Reshaping a nanobody interface against ribosomal protein uL18

The target is the large ribosomal subunit protein uL18 from Mycoplasmatota: MAKLSRNQARKAKNLKIRTKITGTAERPRLSVFRSHMNFSAQLIDDSKSITIVGITTAKKGSKEYHGNIKSAHELGLKFAKMIKEKNVSKIVFDRSGYLYHGRVKAFAEALRSEGIEF

The starting binder is a 125-residue nanobody: QVQLQESGGGLVQAGGSLRLSCAASGHSFSDYTMGWFRQAPGKEREFVGAIDSYFRSTSYADSVKDRFTISRDNAKNTVYLEMNNLKPEDTAVYYCAAADVSLFGATGPSFYDYWGQGTQVTVSS

Computed backbone of the complex, before any changes:
Amino acid sequence: MAKLSRNQARKAKNLKIRTKITGTAERPRLSVFRSHMNFSAQLIDDSKSITIVGITTAKKGSKEYHGNIKSAHELGLKFAKMIKEKNVSKIVFDRSGYLYHGRVKAFAEALRSEGIEF
Amino acid sequence: QVQLQESGGGLVQAGGSLRLSCAASGHSFSDYTMGWFRQAPGKEREFVGAIDSYFRSTSYADSVKDRFTISRDNAKNTVYLEMNNLKPEDTAVYYCAAADVSLFGATGPSFYDYWGQGTQVTVSS
């Protein structure tokens, strides 16, 4: 590994600390993953190290394209219903380094439109 | 589009066992989340359990946990529900279902997109 400057090392450490978001059963952590073809989300209770609910457009062995804003939004609407089925209305959104735009924004806004708070 | 057909239902005495099968046609369904639901007379369709390859999970309703087992045979495009220690309360029409997206933790029938016609299971006391 090339050595980081003192400033670069400090920024990386601070970013790592700020991205360590912890969810509980009462306010679980929403984690998203975005690939070229697909979008995925999980609702996680970090206190028990379990996934409460999860959803993805991805299927093993499939190369169908789901990498657009419409698919992310539709997935968000369905995932909101899954979250509410678990009697959860408040979450902590873990962006995991993704910018808040495009598919991530569409997914998040679908959740908010269904009454999920974060 | 996938088509689902349940089989293996019938009459069994309390404490007995049955294995239901759900055969899929039209497309390989090894990639789908597959669920089992049941509906007793006068009641709403309720979740029994689900199996999903993407999340590598198998889940069950509390009422059937430790008595029922879901498995799949991808070569035959078939999912199974093995039901042991059956009780009169298990009497219902059993439905196989598939979801267009991979799911974990969801139990509502509205999350599933394709349904079989059902098979009757009757457990006598």

The site comprises a target strand from Thr51 to Thr56, the following loop around Ala58, Lys59 and Lys60, and a helical face bearing Leu75, Lys78, Lys81, Met82, Glu85 and Lys86. The nanobody's CDR3 spans all three, CDR2 meets the strand and loop, and CDR1 touches the loop. Residues are numbered sequentially along each chain, without an antibody numbering scheme.

Nothing here has been measured: all structures and effects on binding are computed. Each round makes substitutions in the working design, the best binder so far, and is compared with it.

Round 1 makes L103T in CDR3. Of the two, the working design is predicted to be the better binder by far. The binder's Leu103 lies against the target's Ile55 and Met82, bridging strand and helix, whereas the variant has no reliably modelled pose. Threonine is shorter and partly polar, so it probably serves this hydrophobic patch poorly.

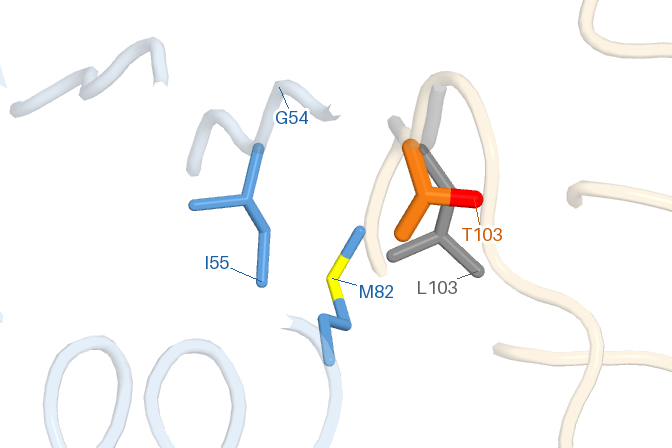
L103T beside target Gly54, Ile55 and Met82, with the old side chain gray, the new one orange and target residues blue. Each close-up shows one of several predicted models, with close polar atoms joined by dashes; the text goes by what most predictions agree on, which may be fewer bonds.

Round 2 introduces F104R/A106G, and the result is a steep decline in predicted binding. The binder's Phe104 covers the target strand from Thr51 to Gly54, and Ala106 touches the target's Met82. The variant cannot be placed with confidence. Putting a charge on the strand, removing a methyl group and loosening the loop could all contribute.

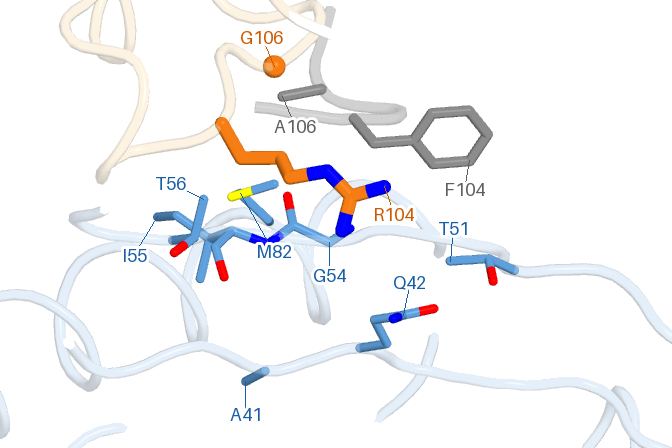
F104R/A106G laid onto the earlier design's pose, near target Thr51, Gly54, Ile55 and Met82.

Round 3 tests F104G, which in the modelled complex is seemingly a weaker binder. The backbone hydrogen bond to the target's Gly54 survives, but the ring's contacts are gone. The binder's Asp100 gains a salt bridge to target Lys59, while Ser102 loses its bond to target Ala58. The backbone bond alone is apparently insufficient at position 104.

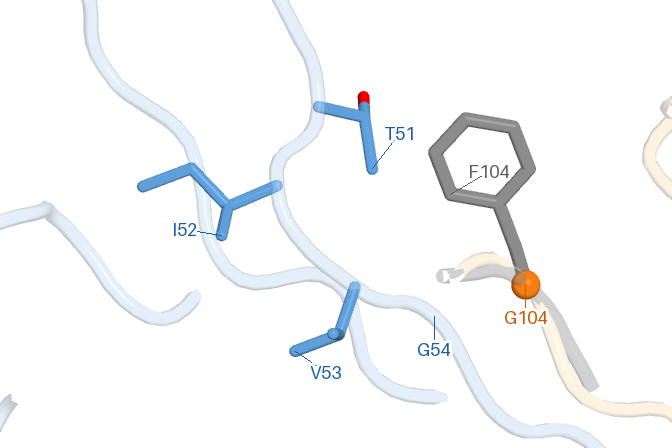
F104G beside target Thr51, Ile52, Val53 and Gly54.

Round 4 makes F55A in CDR2, which likely loses on binding against the working design. The binder's Phe55 rests across the target's Gly54, Ile55 and Thr56, while alanine makes no lasting contact. Glycine leaves a strand's backbone exposed, and a flat ring plausibly covers such a surface where a methyl group cannot reach.

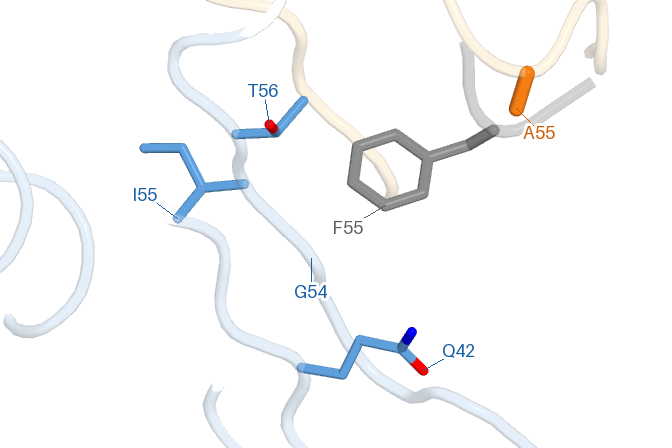
F55A with target Gln42, Gly54, Ile55 and Thr56.

In round 5, F104W/G105Y is predicted to reduce binding sharply. The binder's Trp104 retains most of the strand contacts and adds a hydrogen bond to the backbone of target Thr51. Tyr105 keeps the backbone bond to target Lys86 and also leans on that residue. Nearby, the binder's Phe111 gains contact with target Glu85, but Thr107 loses its backbone bond to it. The added bulk may distort the loop, although neither substitution can be blamed individually.

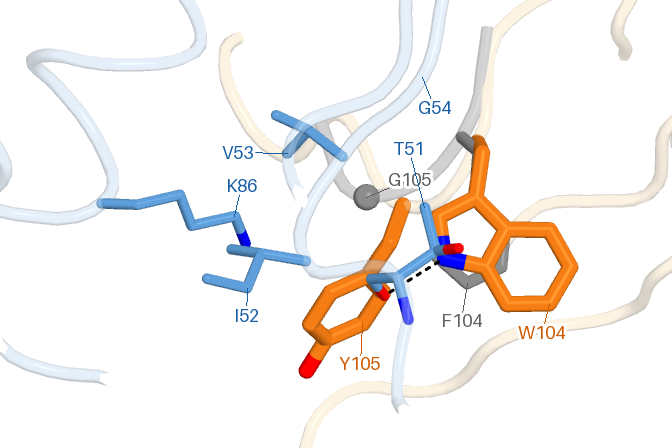
F104W/G105Y with target Thr51 to Gly54 and Lys86.

Round 6 makes L103V/G108Y. Between this variant and the working design, the prediction strongly favors the working design. No dependable pose emerges, so the new contacts are unknown. Valine shortens the side chain that reaches target Ile55 and Met82, and tyrosine adds bulk where the binder's Gly108 bonds through its backbone to target Glu85. Either could be costly.

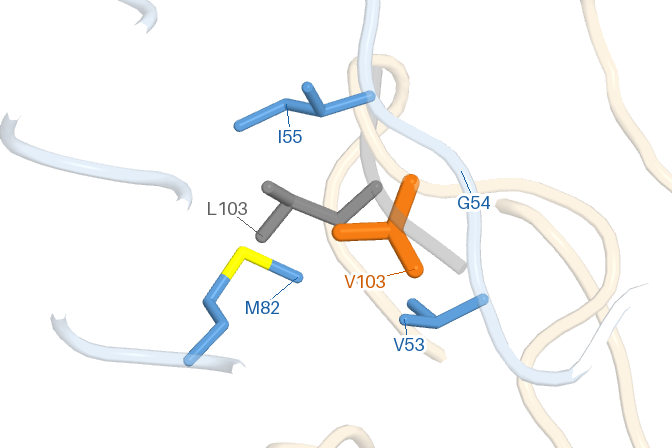
The L103V substitution near target Val53, Gly54, Ile55 and Met82.

Round 7 introduces F55V, and predicted binding falls steeply. Like alanine, valine fails to hold contact with the target strand, and the binder's Ser102 also loses its hydrogen bond to target Ala58. Hydrophobicity alone does not seem to replace the reach and flat face of phenylalanine.

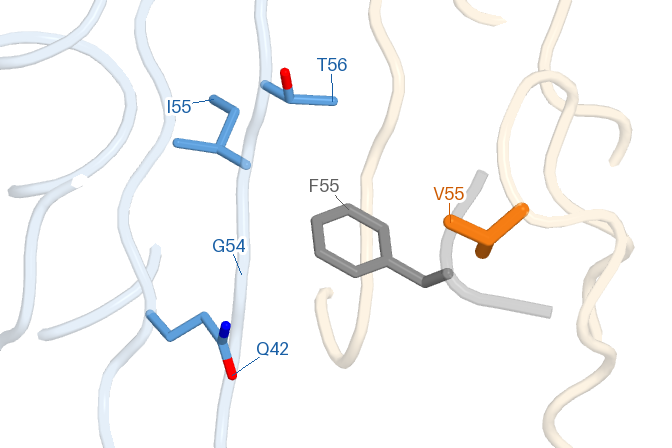
F55V beside target Gln42, Gly54, Ile55 and Thr56.

Round 8 tests S102D, and the modelled variant appears to be a much weaker binder. The binder's Ser102 pairs backbone to backbone with target Thr56, while its hydroxyl bonds to the backbone of target Ala58. With aspartate, the pose becomes uncertain. A larger, charged group that cannot donate a hydrogen bond may fit poorly against this backbone.

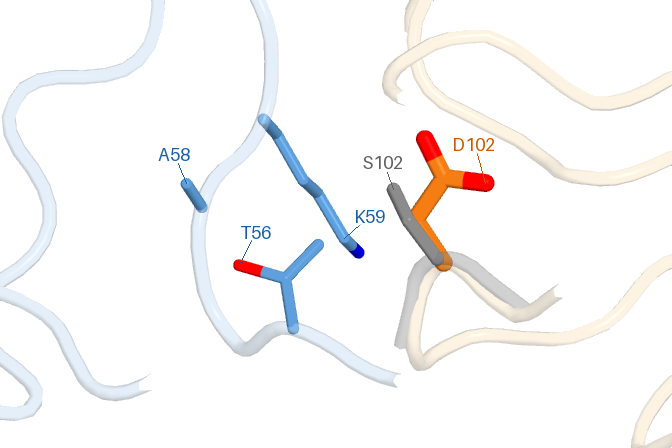
S102D near target Thr56, Ala58 and Lys59.

Round 9 makes D31S in CDR1, which likely wins on binding against the working design. Aspartate and serine both lie against the target's Lys59, so the contacts do not explain the gain. The aspartate forms no salt bridge in the starting model, and its charge may therefore contribute little despite the neighboring lysine. D31S is carried forward.

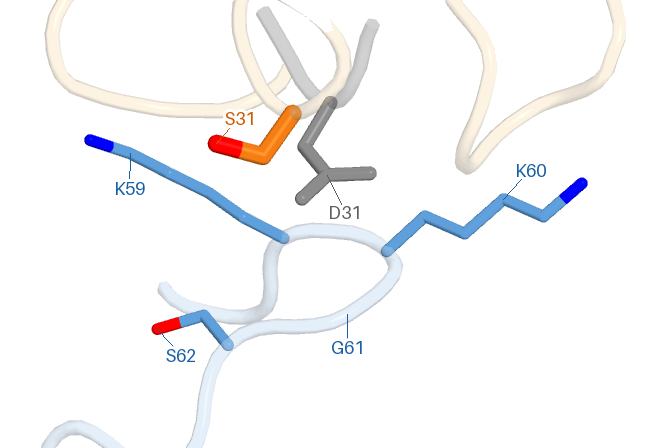
D31S alongside the target loop from Lys59 to Ser62.

In round 10, F55P/S102L greatly reduces computed binding. The binder's Pro55 has no stable hold on the target, and its neighbor Tyr54 loses contact with target Thr56. Leu102 keeps the backbone pairing with Thr56 and rests against it, but has no hydroxyl to offer target Ala58. Both changes remove interactions, and their costs cannot be separated.

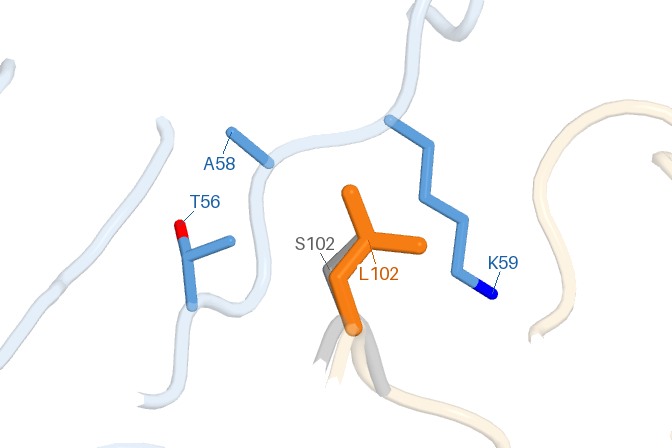
The S102L substitution with target Thr56, Ala58 and Lys59.

Round 11 makes G108S. Neither the variant nor the working design is predicted to be the better binder. A hydrogen bond from the serine side chain to target Glu85 replaces the one from the glycine backbone, while the binder's Ala106 loses contact with target Met82. A small polar residue seems acceptable here, but the working design keeps glycine.

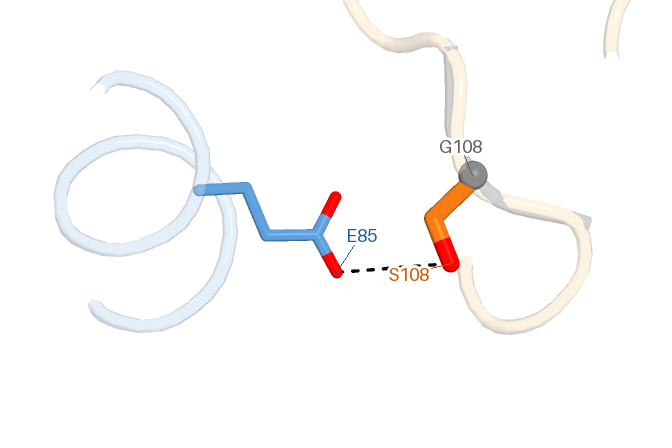
G108S next to target Glu85.

Round 12 introduces S31D/Y54F, and the result is a decline in predicted binding. The restored Asp31 touches target Lys59 and Lys60 and bonds to the latter's backbone, while the binder's Ser53 loses contact with Lys60. Phe54 meets target Thr56 and Ala58 just as tyrosine does. Undoing round 9 could account for the decline, so the value of the tyrosine hydroxyl remains unsettled.

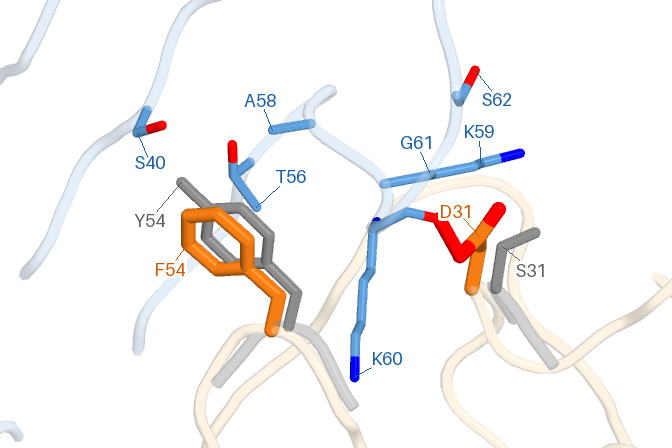
S31D/Y54F with target Thr56, Ala58, Lys59 and Lys60.

Round 13 tests D113W in CDR3, and the modelled variant is seemingly a weaker binder. The binder's Asp113 only grazes target Lys78, and tryptophan finds no consistent contact, although the binder's Asp100 gains a salt bridge to that lysine. An acidic residue may suit this positively charged edge better than a large aromatic one.

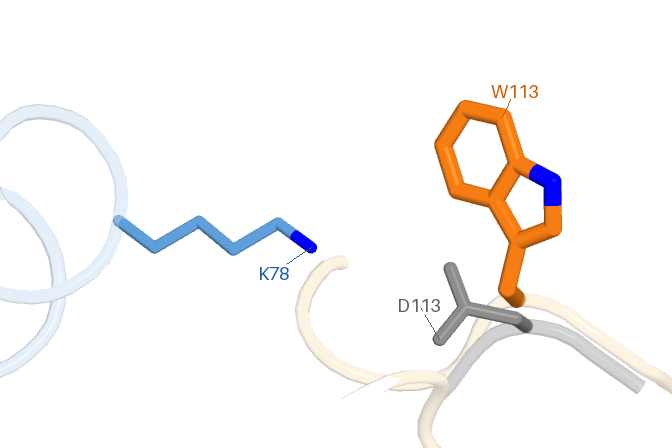
D113W near target Lys78.

Round 14 makes L103V/G108K, which likely loses heavily on binding against the working design. Val103 still touches target Ile55 and Met82. Lys108 keeps the backbone bond to target Glu85 and lies against it without forming a salt bridge, and the binder's Ala106 loses target Met82. Round 11 loses that same contact without apparent cost, so it is an unlikely explanation. Valine is common to this round and round 6, but is never tested alone.

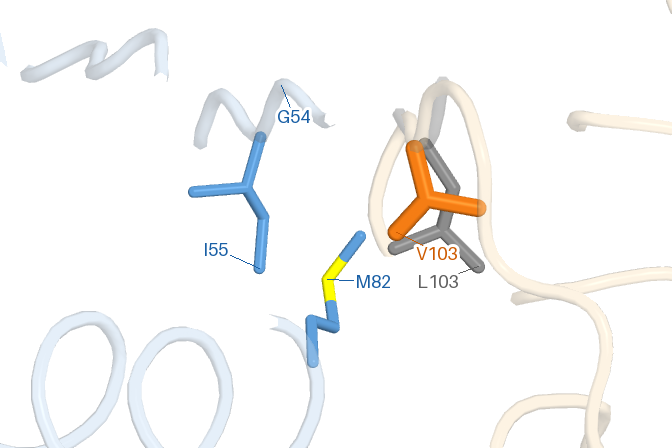
The L103V substitution beside target Gly54, Ile55 and Met82.

In round 15, F104L/F111L boosts predicted binding. The binder's Leu104 keeps the backbone bond and contact with target Gly54 but gives up Thr51, Ile52 and Val53. On the target helix, Phe111 touches Lys81, Met82 and Glu85, whereas Leu111 touches Lys78, Lys81 and Met82. Leucine may nestle better between the methionine and the hydrocarbon stems of the lysines, though this round alone cannot assign credit. Both substitutions are carried forward.

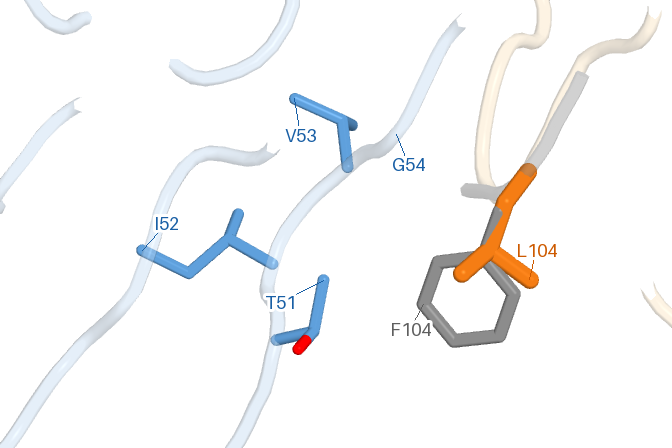
The F104L substitution with target Thr51, Ile52, Val53 and Gly54.

Round 16 makes L103F. Of the two, the working design is the better predicted binder. Phenylalanine still reaches target Ile55 and Met82, but the binder's Leu104 no longer rests on target Gly54, and Leu111 loses target Lys81. The ring may be too large for this space, displacing its neighbors.

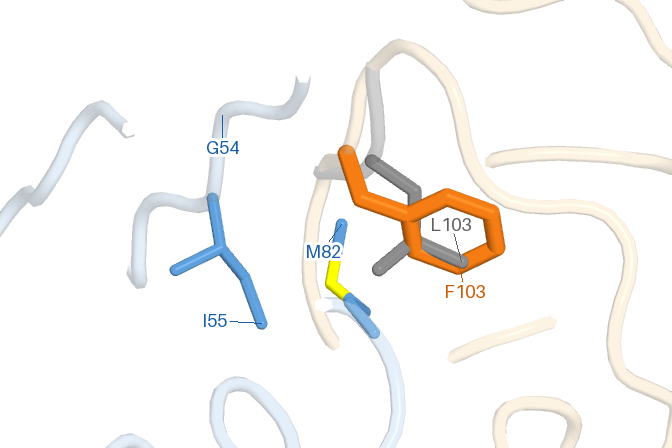
L103F with target Gly54, Ile55 and Met82.

Round 17 introduces L104F, with no appreciable shift in predicted binding. Phenylalanine regains target Thr51 and Val53 and retains both interactions with Gly54, yet the wider coverage brings no evident benefit. Because this variant keeps Leu111, the tie suggests that F111L supplies the gain in round 15. Leu104 stays.

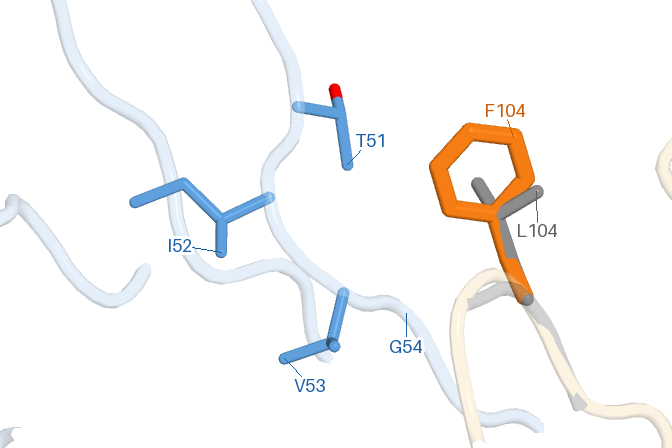
L104F against the target strand from Thr51 to Gly54.

The best design overall carries D31S/F104L/F111L: QVQLQESGGGLVQAGGSLRLSCAASGHSFSSYTMGWFRQAPGKEREFVGAIDSYFRSTSYADSVKDRFTISRDNAKNTVYLEMNNLKPEDTAVYYCAAADVSLLGATGPSLYDYWGQGTQVTVSS

It is predicted to bind far better than the starting nanobody. Its interface is modelled with confidence and includes a salt bridge from the binder's Asp113 to target Lys78.

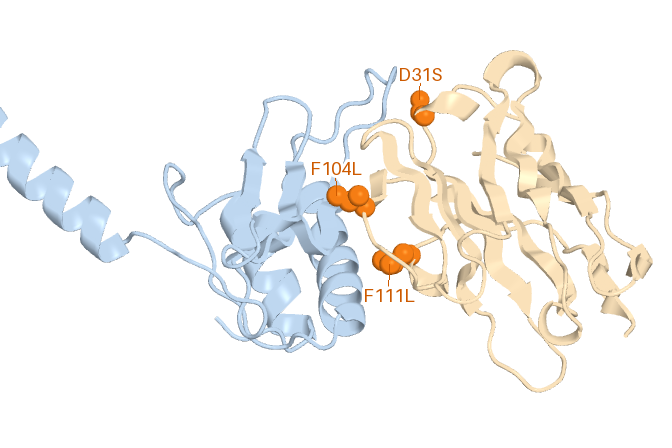
The whole final complex, with the target pale blue, the binder pale orange and side chains that differ from the start as orange spheres.

For this target, the predictions favor a CDR3 that hydrogen bonds to the strand backbone at Gly54 and Thr56 while covering the hydrophobic patch at Ile55 and Met82. Binder position 102 does best with serine, whose hydroxyl reaches target Ala58. Position 103 prefers leucine to both shorter threonine and larger phenylalanine. Position 104 accepts leucine or phenylalanine but suffers with glycine, and leucine appears preferable at 111, against the helix. In CDR2, position 55 favors phenylalanine lying across the target strand. Around the edges, the predictions favor serine at binder position 31, glycine or serine at 108 beside target Glu85, and aspartate over tryptophan at 113.

They argue against shrinking position 55 or placing aspartate at 102. Bulky or charged replacements in the binder's 104 to 108 stretch, such as tryptophan, tyrosine, arginine and lysine, also warrant caution, although that evidence comes only from paired substitutions.